# Nanobody mutations at a Hymenobacter LytTR-type domain

This site presents a mixed chemical problem: leucine, isoleucine and phenylalanine side chains lie beside a strand with backbone hydrogen-bonding groups and several arginines. A binder must cover nonpolar surface while accommodating the polar groups around it. The target is an HTH LytTR-type domain-containing protein from Hymenobacter, and the binder is a nanobody. Every statement about binding rests on a computed assessment of a modelled structure, not on measurement.

Target sequence: MRLAEVWLFEISGSYTQIYFDQHRPLIPRTLQHLEQRLDGRVFFRANRQQIINLNWVESIEPWFSNTLKIRLRGGPEVEVSRQQSGRFRELLSL

Starting nanobody: QVQLQESGGGLVQPGGSLRLSCAASGTTLSDNLVGWYRQAPGKERELVASIFPAGALFYAESVEGRFTISRDNVKNTLYLQMNSLKPEDTAMYYCRDFKTESWGQGTQVTVSS

This is the structural model for those sequences.
């Protein structure tokens, strides 16, 4: 499994679920831990439950309460929280 | 060696249109987050529009609905179609490849009557 093929990390109980292709392995690492180790220009913390791979983003649209709605390749949708939406815009401004 | 070359700028009246081009070599634009930025005199460089590898588009609020970013993967060229131009759009326009952190030298757009 190559990191570049991972498109989503999501909290699943005490574990984090990794999404790549059709595979859904679990790892005993928190999103906070992953966020500190992953390349922040590629992997972005969208909300408390999810980290997304920006290379999988197919659409971005403004959403309620200053949030963003992101659709990933294959159809999954992820809401970027209000706090993280500001950070998303700052990432692009660099 | 990555090279980005902008072209298509010029002088245009308010309400007019221009199309900017950014020809790239040494990088494949379709693989990378790429975008257009601008810098007006006395101001900081700001994002205008970006396109993500998987196709997502993101526009600055000030240009939404008037500008369209696109790319031609065969020609390895990034475009910015600018319609309904305003004097506030006057700036040097740059293309950027985010992965390689590369910038072009810019093309001037001037909107005045």
């Amino acid at each position: 499994m190559r990191l570049a093929e991972v498109w989503l990390f999501e909290i699943s109980g005490s574990y984090t679920q990794i999404y790549f292709d059709q595979h859904r392995p679990l790892i005993p690492r928190t999103l906070q831990h992953l966020e500190q180790r992953l390349d922040g220009r590629v992997f972005f913390r969208a909300n408390r439950q999810q980290i997304i791979n920006l290379n999988w983003v197919e659409s971005i649209e403004p959403w309620f309460s200053n949030t963003l709605k992101i659709r990933l390749r294959g159809g999954p949708e992820v809401e970027v929280s209000r706090q993280q939406s500001g950070r998303f815009r700052e990432l692009l401004s660099l | 060696q990555v090279q980005l070359q902008e072209s298509g700028g010029g002088l245009v009246q308010p309400g007019g249109s221009l199309r900017l081009s950014c020809a790239a070599s040494g990088t494949t634009l379709s693989d990378n987050l790429v975008g257009w930025y601008r810098q007006a005199p006395g101001k900081e460089r700001e994002l205008v529009a970006s396109i993500f590898p998987a196709g997502a588009l993101f526009y600055a609020e000030s240009v939404e609905g008037r500008f369209t970013i696109s790319r031609d993967n065969v020609k390895n060229t990034l475009y910015l179609q600018m319609n309904s131009l305003k004097p506030e759009d006057t700036a040097m326009y740059y293309c950027r490849d985010f992965k390689t952190e590369s910038w072009g030298q810019g093309t001037q757009v001037t909107v005045s009557s």

Numbering is sequential along each chain rather than by an antibody scheme. Each candidate mutates the baseline, the best nanobody so far, and is compared with it.

## CDR3 and the target's C-terminus

The first candidate changes arginine 96 to leucine in CDR3, and predicted affinity increases. Arg96 only grazes target Leu92, Ser93 and Leu94, whereas leucine packs against Leu94, plausibly a better nonpolar match. Binder Phe98 also gains contact with Leu94, and Glu101 with target Arg41. Leu96 enters the baseline.

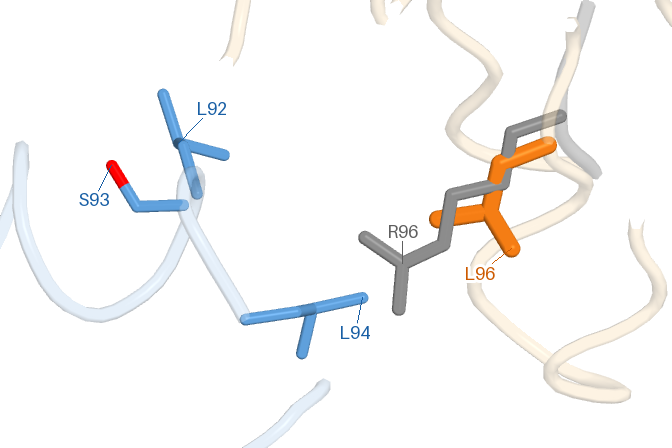
Arginine 96 to leucine near target Leu92, Ser93 and Leu94, with the old side chain gray, the new one orange and target residues blue. These views use one predicted model apiece and draw its polar contacts as dashes; the text follows the consensus of the predictions, so the two can differ.

## CDR2 and the neighbouring loops

Combining proline 53 to valine, alanine 56 to arginine and phenylalanine 98 to leucine is predicted to weaken binding greatly. In CDR2, Pro53 rests on target Asn55, while Ala56 lies along target Val57 to Ile60, forming a backbone hydrogen bond with Glu58. Arginine may crowd this pairing, but no reliable complex emerges to show which mutation matters.

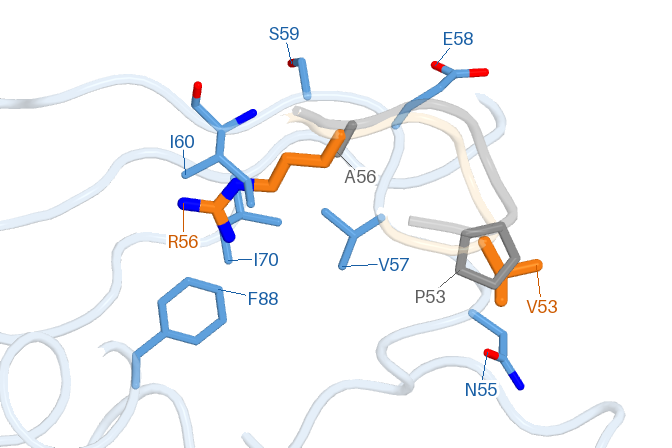
Alanine 56 to arginine and proline 53 to valine, overlaid on the baseline pose near target Asn55 and Val57 to Ile60.

With phenylalanine 52 to asparagine alone, predicted affinity decreases sharply. The CDR2 ring contacts target Leu54, Ile60, Phe88 and Leu92, and a small polar amide probably cannot cover this hydrophobic patch. The binder's placement becomes uncertain.

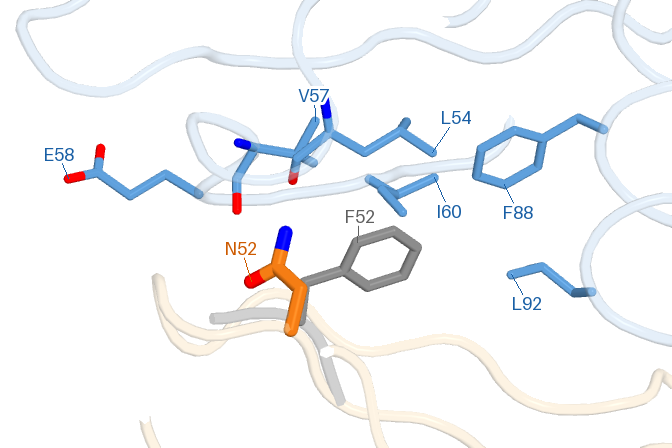
Phenylalanine 52 to asparagine, overlaid on the baseline pose near target Leu54, Ile60, Phe88 and Leu92.

A candidate carrying phenylalanine 52 to serine, glycine 55 to asparagine and glutamate 101 to arginine is predicted to bind much more weakly, with no dependable binding mode. Losing the ring could suffice, but the candidate also replaces Glu101's salt bridge partner charge with one that would repel target Arg41.

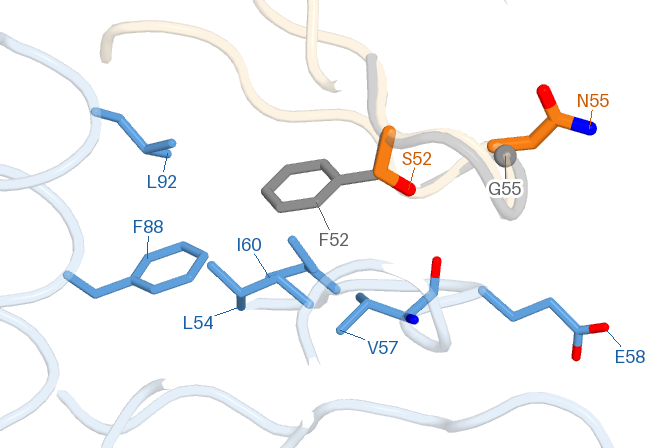
Phenylalanine 52 to serine and glycine 55 to asparagine, overlaid on the baseline pose near target Val57, Glu58 and Phe88.

Lysine 99 to glutamate, in CDR3, causes a large decrease in predicted affinity. Lys99 lies loosely beside target Arg41, so an acid might seem complementary. Instead, the nanobody docks differently and Glu99 pairs with target Arg89, a salt bridge that apparently does not compensate for the original arrangement.

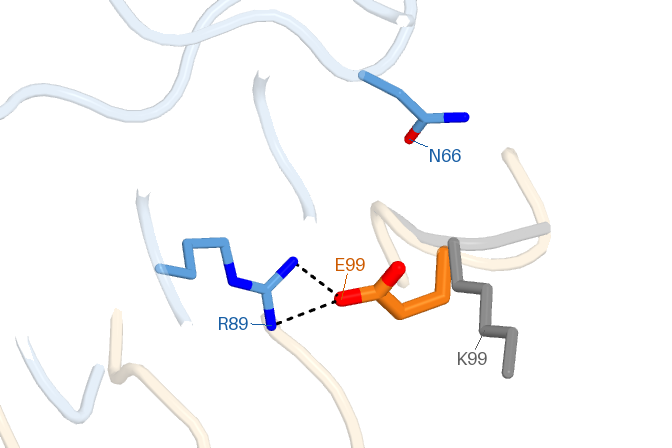
Lysine 99 to glutamate near target Asn66 and Arg89, with the baseline binder overlaid on the candidate's pose.

Together, serine 50 to threonine, glycine 55 to proline and phenylalanine 58 to arginine are predicted to weaken binding severely. Binder Phe58 covers target Ile60, Phe88, Arg89 and Leu92. Arginine would bring charge to this patch, and proline would constrain CDR2, but the complex is too uncertain to separate these effects.

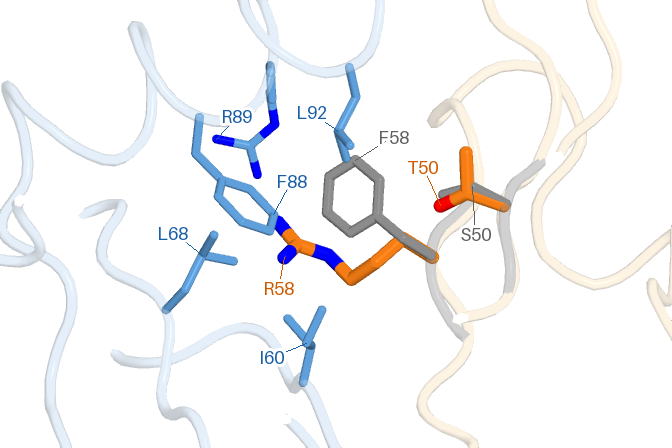
Phenylalanine 58 to arginine and serine 50 to threonine, overlaid on the baseline pose near target Ile60, Phe88, Arg89 and Leu92.

When alanine 54 to tryptophan accompanies alanine 56 to threonine, predicted affinity decreases steeply. Binder Ala54 sits against target Trp56 and Arg73, and Ala56 against the strand. Added bulk may obstruct this close approach, although no trustworthy structure is obtained.

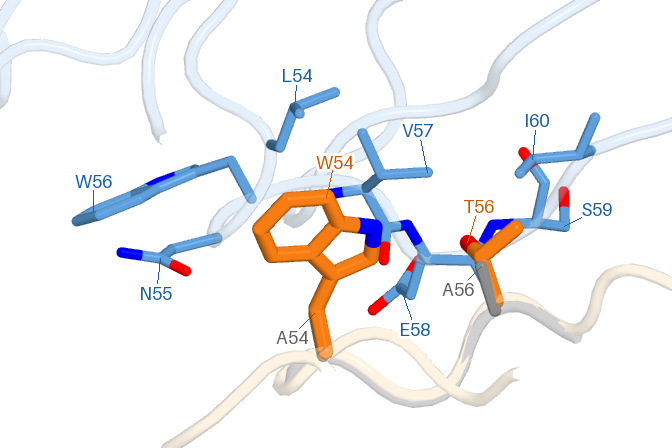
Alanine 54 to tryptophan and alanine 56 to threonine, overlaid on the baseline pose near target Trp56 to Ile60.

Serine 50 to leucine, alanine 54 to histidine and phenylalanine 98 to tryptophan yield a candidate predicted to bind far more weakly. Each makes new contacts: Leu50 packs on target Leu92, His54 hydrogen-bonds to Arg73, and Trp98 reaches Leu91 and Leu92. However, binder Leu33 loses target Leu92, Phe52 loses Phe88, and position 98 loses its backbone hydrogen bond to Arg41. The larger side chains may displace more valuable interactions.

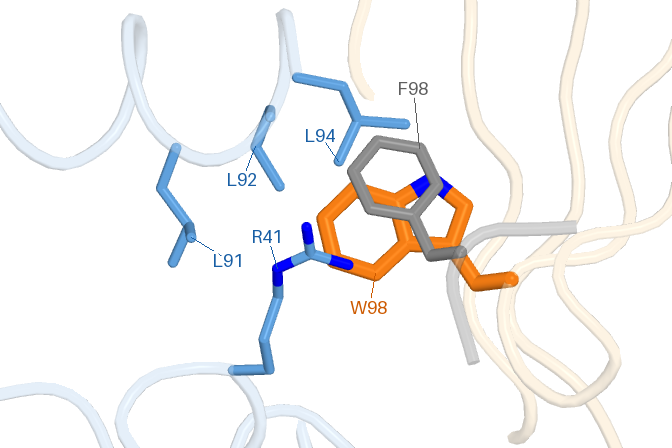
Phenylalanine 98 to tryptophan near target Arg41, Leu91, Leu92 and Leu94.

Predicted affinity decreases greatly with leucine 33 to phenylalanine, serine 50 to asparagine and alanine 54 to asparagine. Leu33, in CDR1, and Ser50 both adjoin target Leu92, where a ring or amide may fit poorly. Without a credible complex, the cause remains unresolved.

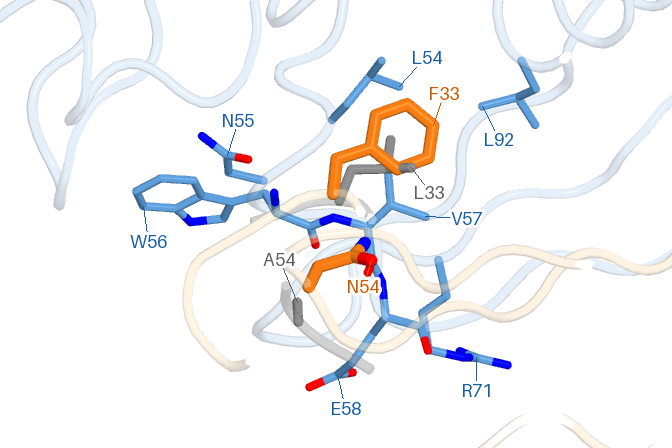
Alanine 54 to asparagine and leucine 33 to phenylalanine, overlaid on the baseline pose near target Leu54, Trp56 and Leu92.

## CDR1 and CDR3

Threonine 28 to isoleucine leaves predicted affinity essentially unchanged. Neither side chain at this CDR1 position contacts the target consistently, and the mutation is not retained.

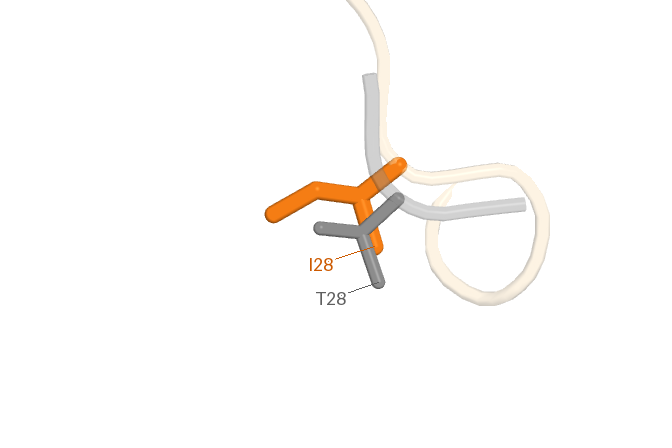
Threonine 28 to isoleucine, with no target residue close enough to draw.

The combination of leucine 33 to isoleucine, phenylalanine 98 to leucine and lysine 99 to leucine is predicted to strengthen binding. Ile33 keeps target Leu92 and adds Leu54, while Leu98 maintains contact with Leu94. Leu99 packs against target Arg41 and takes over the backbone hydrogen bond from position 98. Better hydrophobic coverage and removal of a positive charge near Arg41 may both contribute. All three join the baseline.

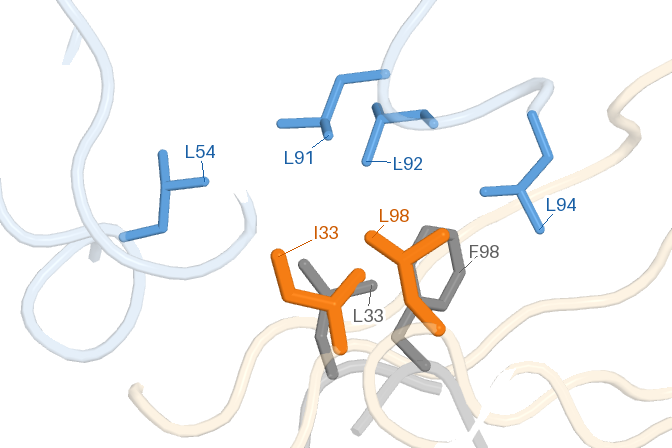
Phenylalanine 98 to leucine and leucine 33 to isoleucine near target Leu54, Leu91, Leu92 and Leu94.

With leucine 96 to arginine and leucine 98 to phenylalanine, both reversions, the nanobody is predicted to bind more tightly and becomes the baseline. Arg96 now packs on target Leu94, and Phe98 spans Arg41, Leu91, Leu92 and Leu94, although Leu99 loses its hydrogen bond. Framework Tyr37 shifts its packing from Leu92 to Leu94. The ring's broader reach may explain the gain, and the earlier advantage of Leu96 may depend on its neighbours.

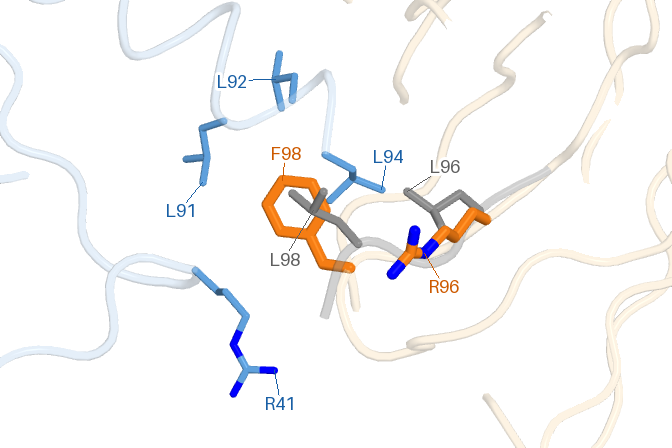
Leucine 98 to phenylalanine and leucine 96 to arginine near target Arg41, Leu91, Leu92 and Leu94.

## The helical face and its rim

Phenylalanine 52 to isoleucine is predicted to weaken binding drastically and leaves no well-defined complex. In this baseline the ring contacts target Val57, Ile60, Phe88 and Leu92. Since isoleucine is also nonpolar, the ring's size and flat shape appear to matter beyond hydrophobicity.

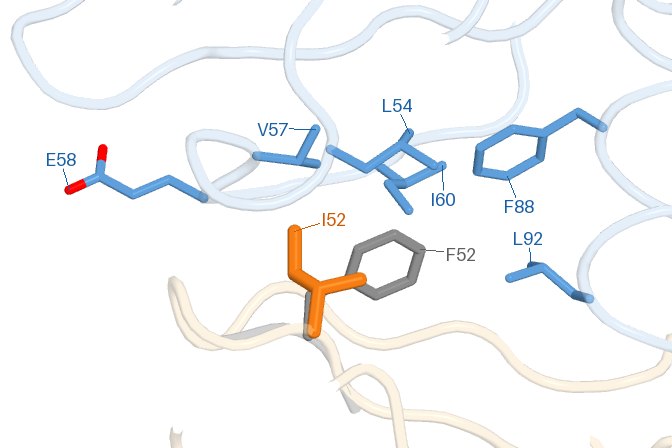
Phenylalanine 52 to isoleucine, overlaid on the baseline pose near target Val57, Ile60, Phe88 and Leu92.

For isoleucine 33 to leucine, phenylalanine 58 to tyrosine and leucine 99 to alanine, predicted affinity decreases sharply. Tyr58 hydrogen-bonds to target Arg89 but gives up Leu68, Leu33 misses Leu54, and Ala99 scarcely reaches Arg41. Binder Phe52 also loses target Val57, and Phe98 loses Arg41 and Leu91. The new hydrogen bond and a regained Glu101 salt bridge seemingly cannot offset the thinner packing.

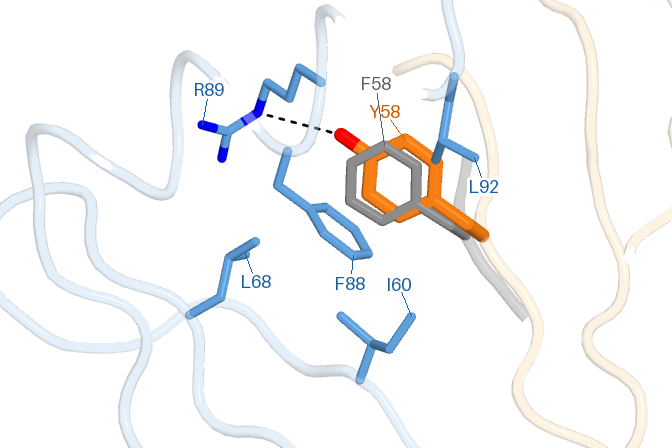
Phenylalanine 58 to tyrosine near target Ile60, Leu68, Phe88, Arg89 and Leu92.

A candidate with alanine 54 to phenylalanine and arginine 96 to isoleucine is predicted to bind more weakly. Phe54 adds contact with target Asn55, but Ile96 only brushes Leu94. Binder Ile33 loses target Leu92 and Phe52 loses Phe88, suggesting that contact at the rim comes at the centre's expense.

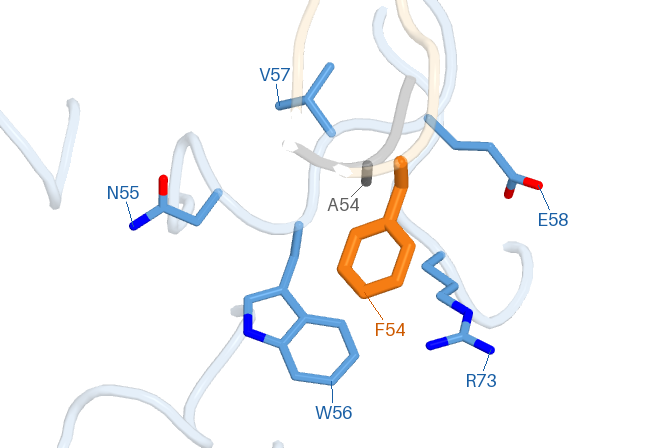
Alanine 54 to phenylalanine near target Asn55, Trp56 and Arg73.

Leucine 57 to glycine, aspartate 97 to valine and phenylalanine 98 to threonine together decrease predicted affinity. Binder positions 57 and 97 have little target contact before or after. Thr98 retains only target Leu92, and Ile33 loses that residue, so reduced nonpolar coverage is a likely cause.

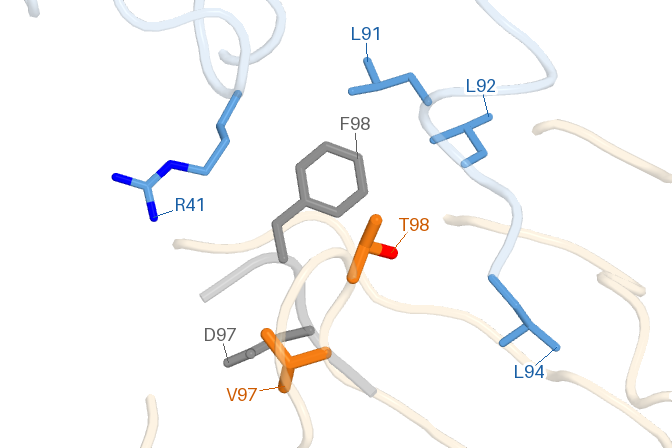
Phenylalanine 98 to threonine and aspartate 97 to valine near target Arg41, Leu91, Leu92 and Leu94.

Introducing isoleucine 33 to aspartate, leucine 57 to glutamine and arginine 96 to lysine is predicted to weaken binding greatly. The nanobody relocates: Asp33 meets target Pro62 and forms a salt bridge with Arg89, while Gln57 and Lys96 make no stable contact. A carboxylate is presumably ill suited to Ile33's place against target Leu54 and Leu92.

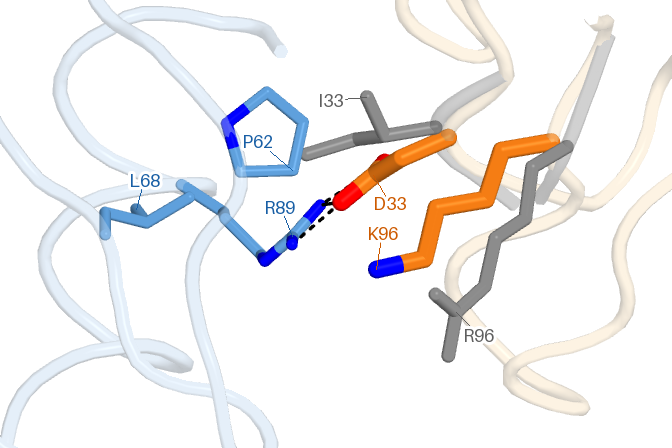
Isoleucine 33 to aspartate and arginine 96 to lysine near target Pro62, Leu68 and Arg89, with the baseline binder overlaid on the candidate's pose.

Pairing isoleucine 33 to leucine with arginine 96 to valine produces a large decrease in predicted affinity. Leu33 misses target Leu54, and Val96 makes little contact with Leu94. Binder Leu99 regains its hydrogen bond, but Phe52 and Phe98 lose the same contacts as in the earlier reversion to Leu33. This suggests that Ile33 helps seat both rings, although no candidate isolates it.

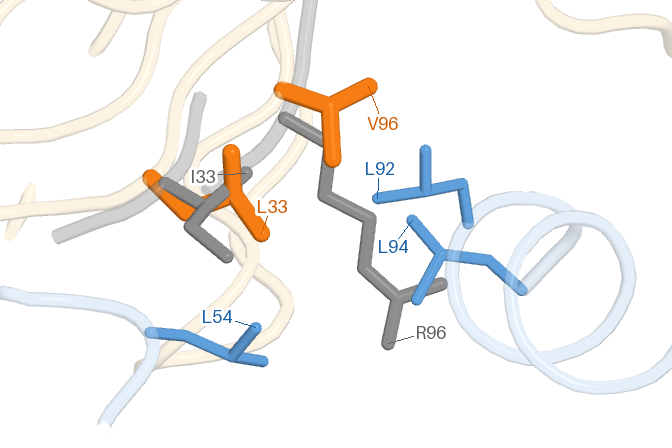
Isoleucine 33 to leucine and arginine 96 to valine near target Leu54, Leu92 and Leu94.

## The complete interface

The best design is the candidate that restores Arg96 and Phe98. Its net mutations are leucine 33 to isoleucine and lysine 99 to leucine. It has a confidently modelled interface and is predicted to bind far more tightly than the starting nanobody.

Final nanobody: QVQLQESGGGLVQPGGSLRLSCAASGTTLSDNIVGWYRQAPGKERELVASIFPAGALFYAESVEGRFTISRDNVKNTLYLQMNSLKPEDTAMYYCRDFLTESWGQGTQVTVSS

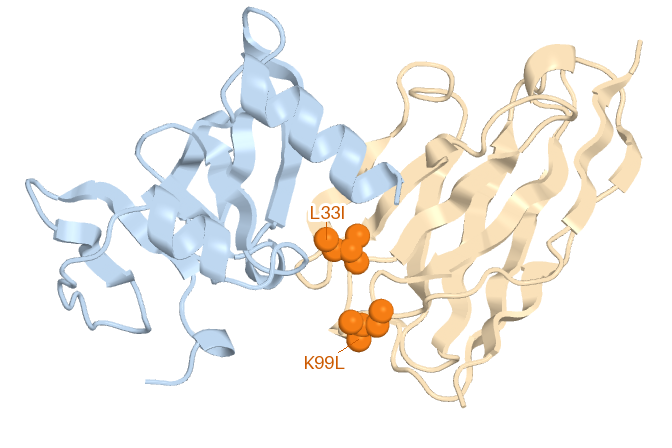
The final complex, with the target pale blue, the binder pale orange and side chains that differ from the start as orange spheres.

The predictions favor a hydrophobic core around target Ile60, Phe88 and Leu92, covered by phenylalanines at binder positions 52 and 58, with the clearest evidence for 52. They also favor Ile33 against target Leu54, Phe98 across the C-terminal leucines and Leu99 beside Arg41. At binder position 96, arginine or leucine reaches target Leu94, depending on context. Framework Tyr37, which hydrogen-bonds to the target's Leu92 backbone, and Leu47 support this face but are never varied.

Small side chains appear preferable at binder positions 54 and 56, where CDR2 meets the target strand, although these are only mutated in combinations. The predictions argue against replacing the core rings, crowding CDR2, placing acids at binder positions 33 or 99, and trading central packing for a hydrogen bond or salt bridge at the rim.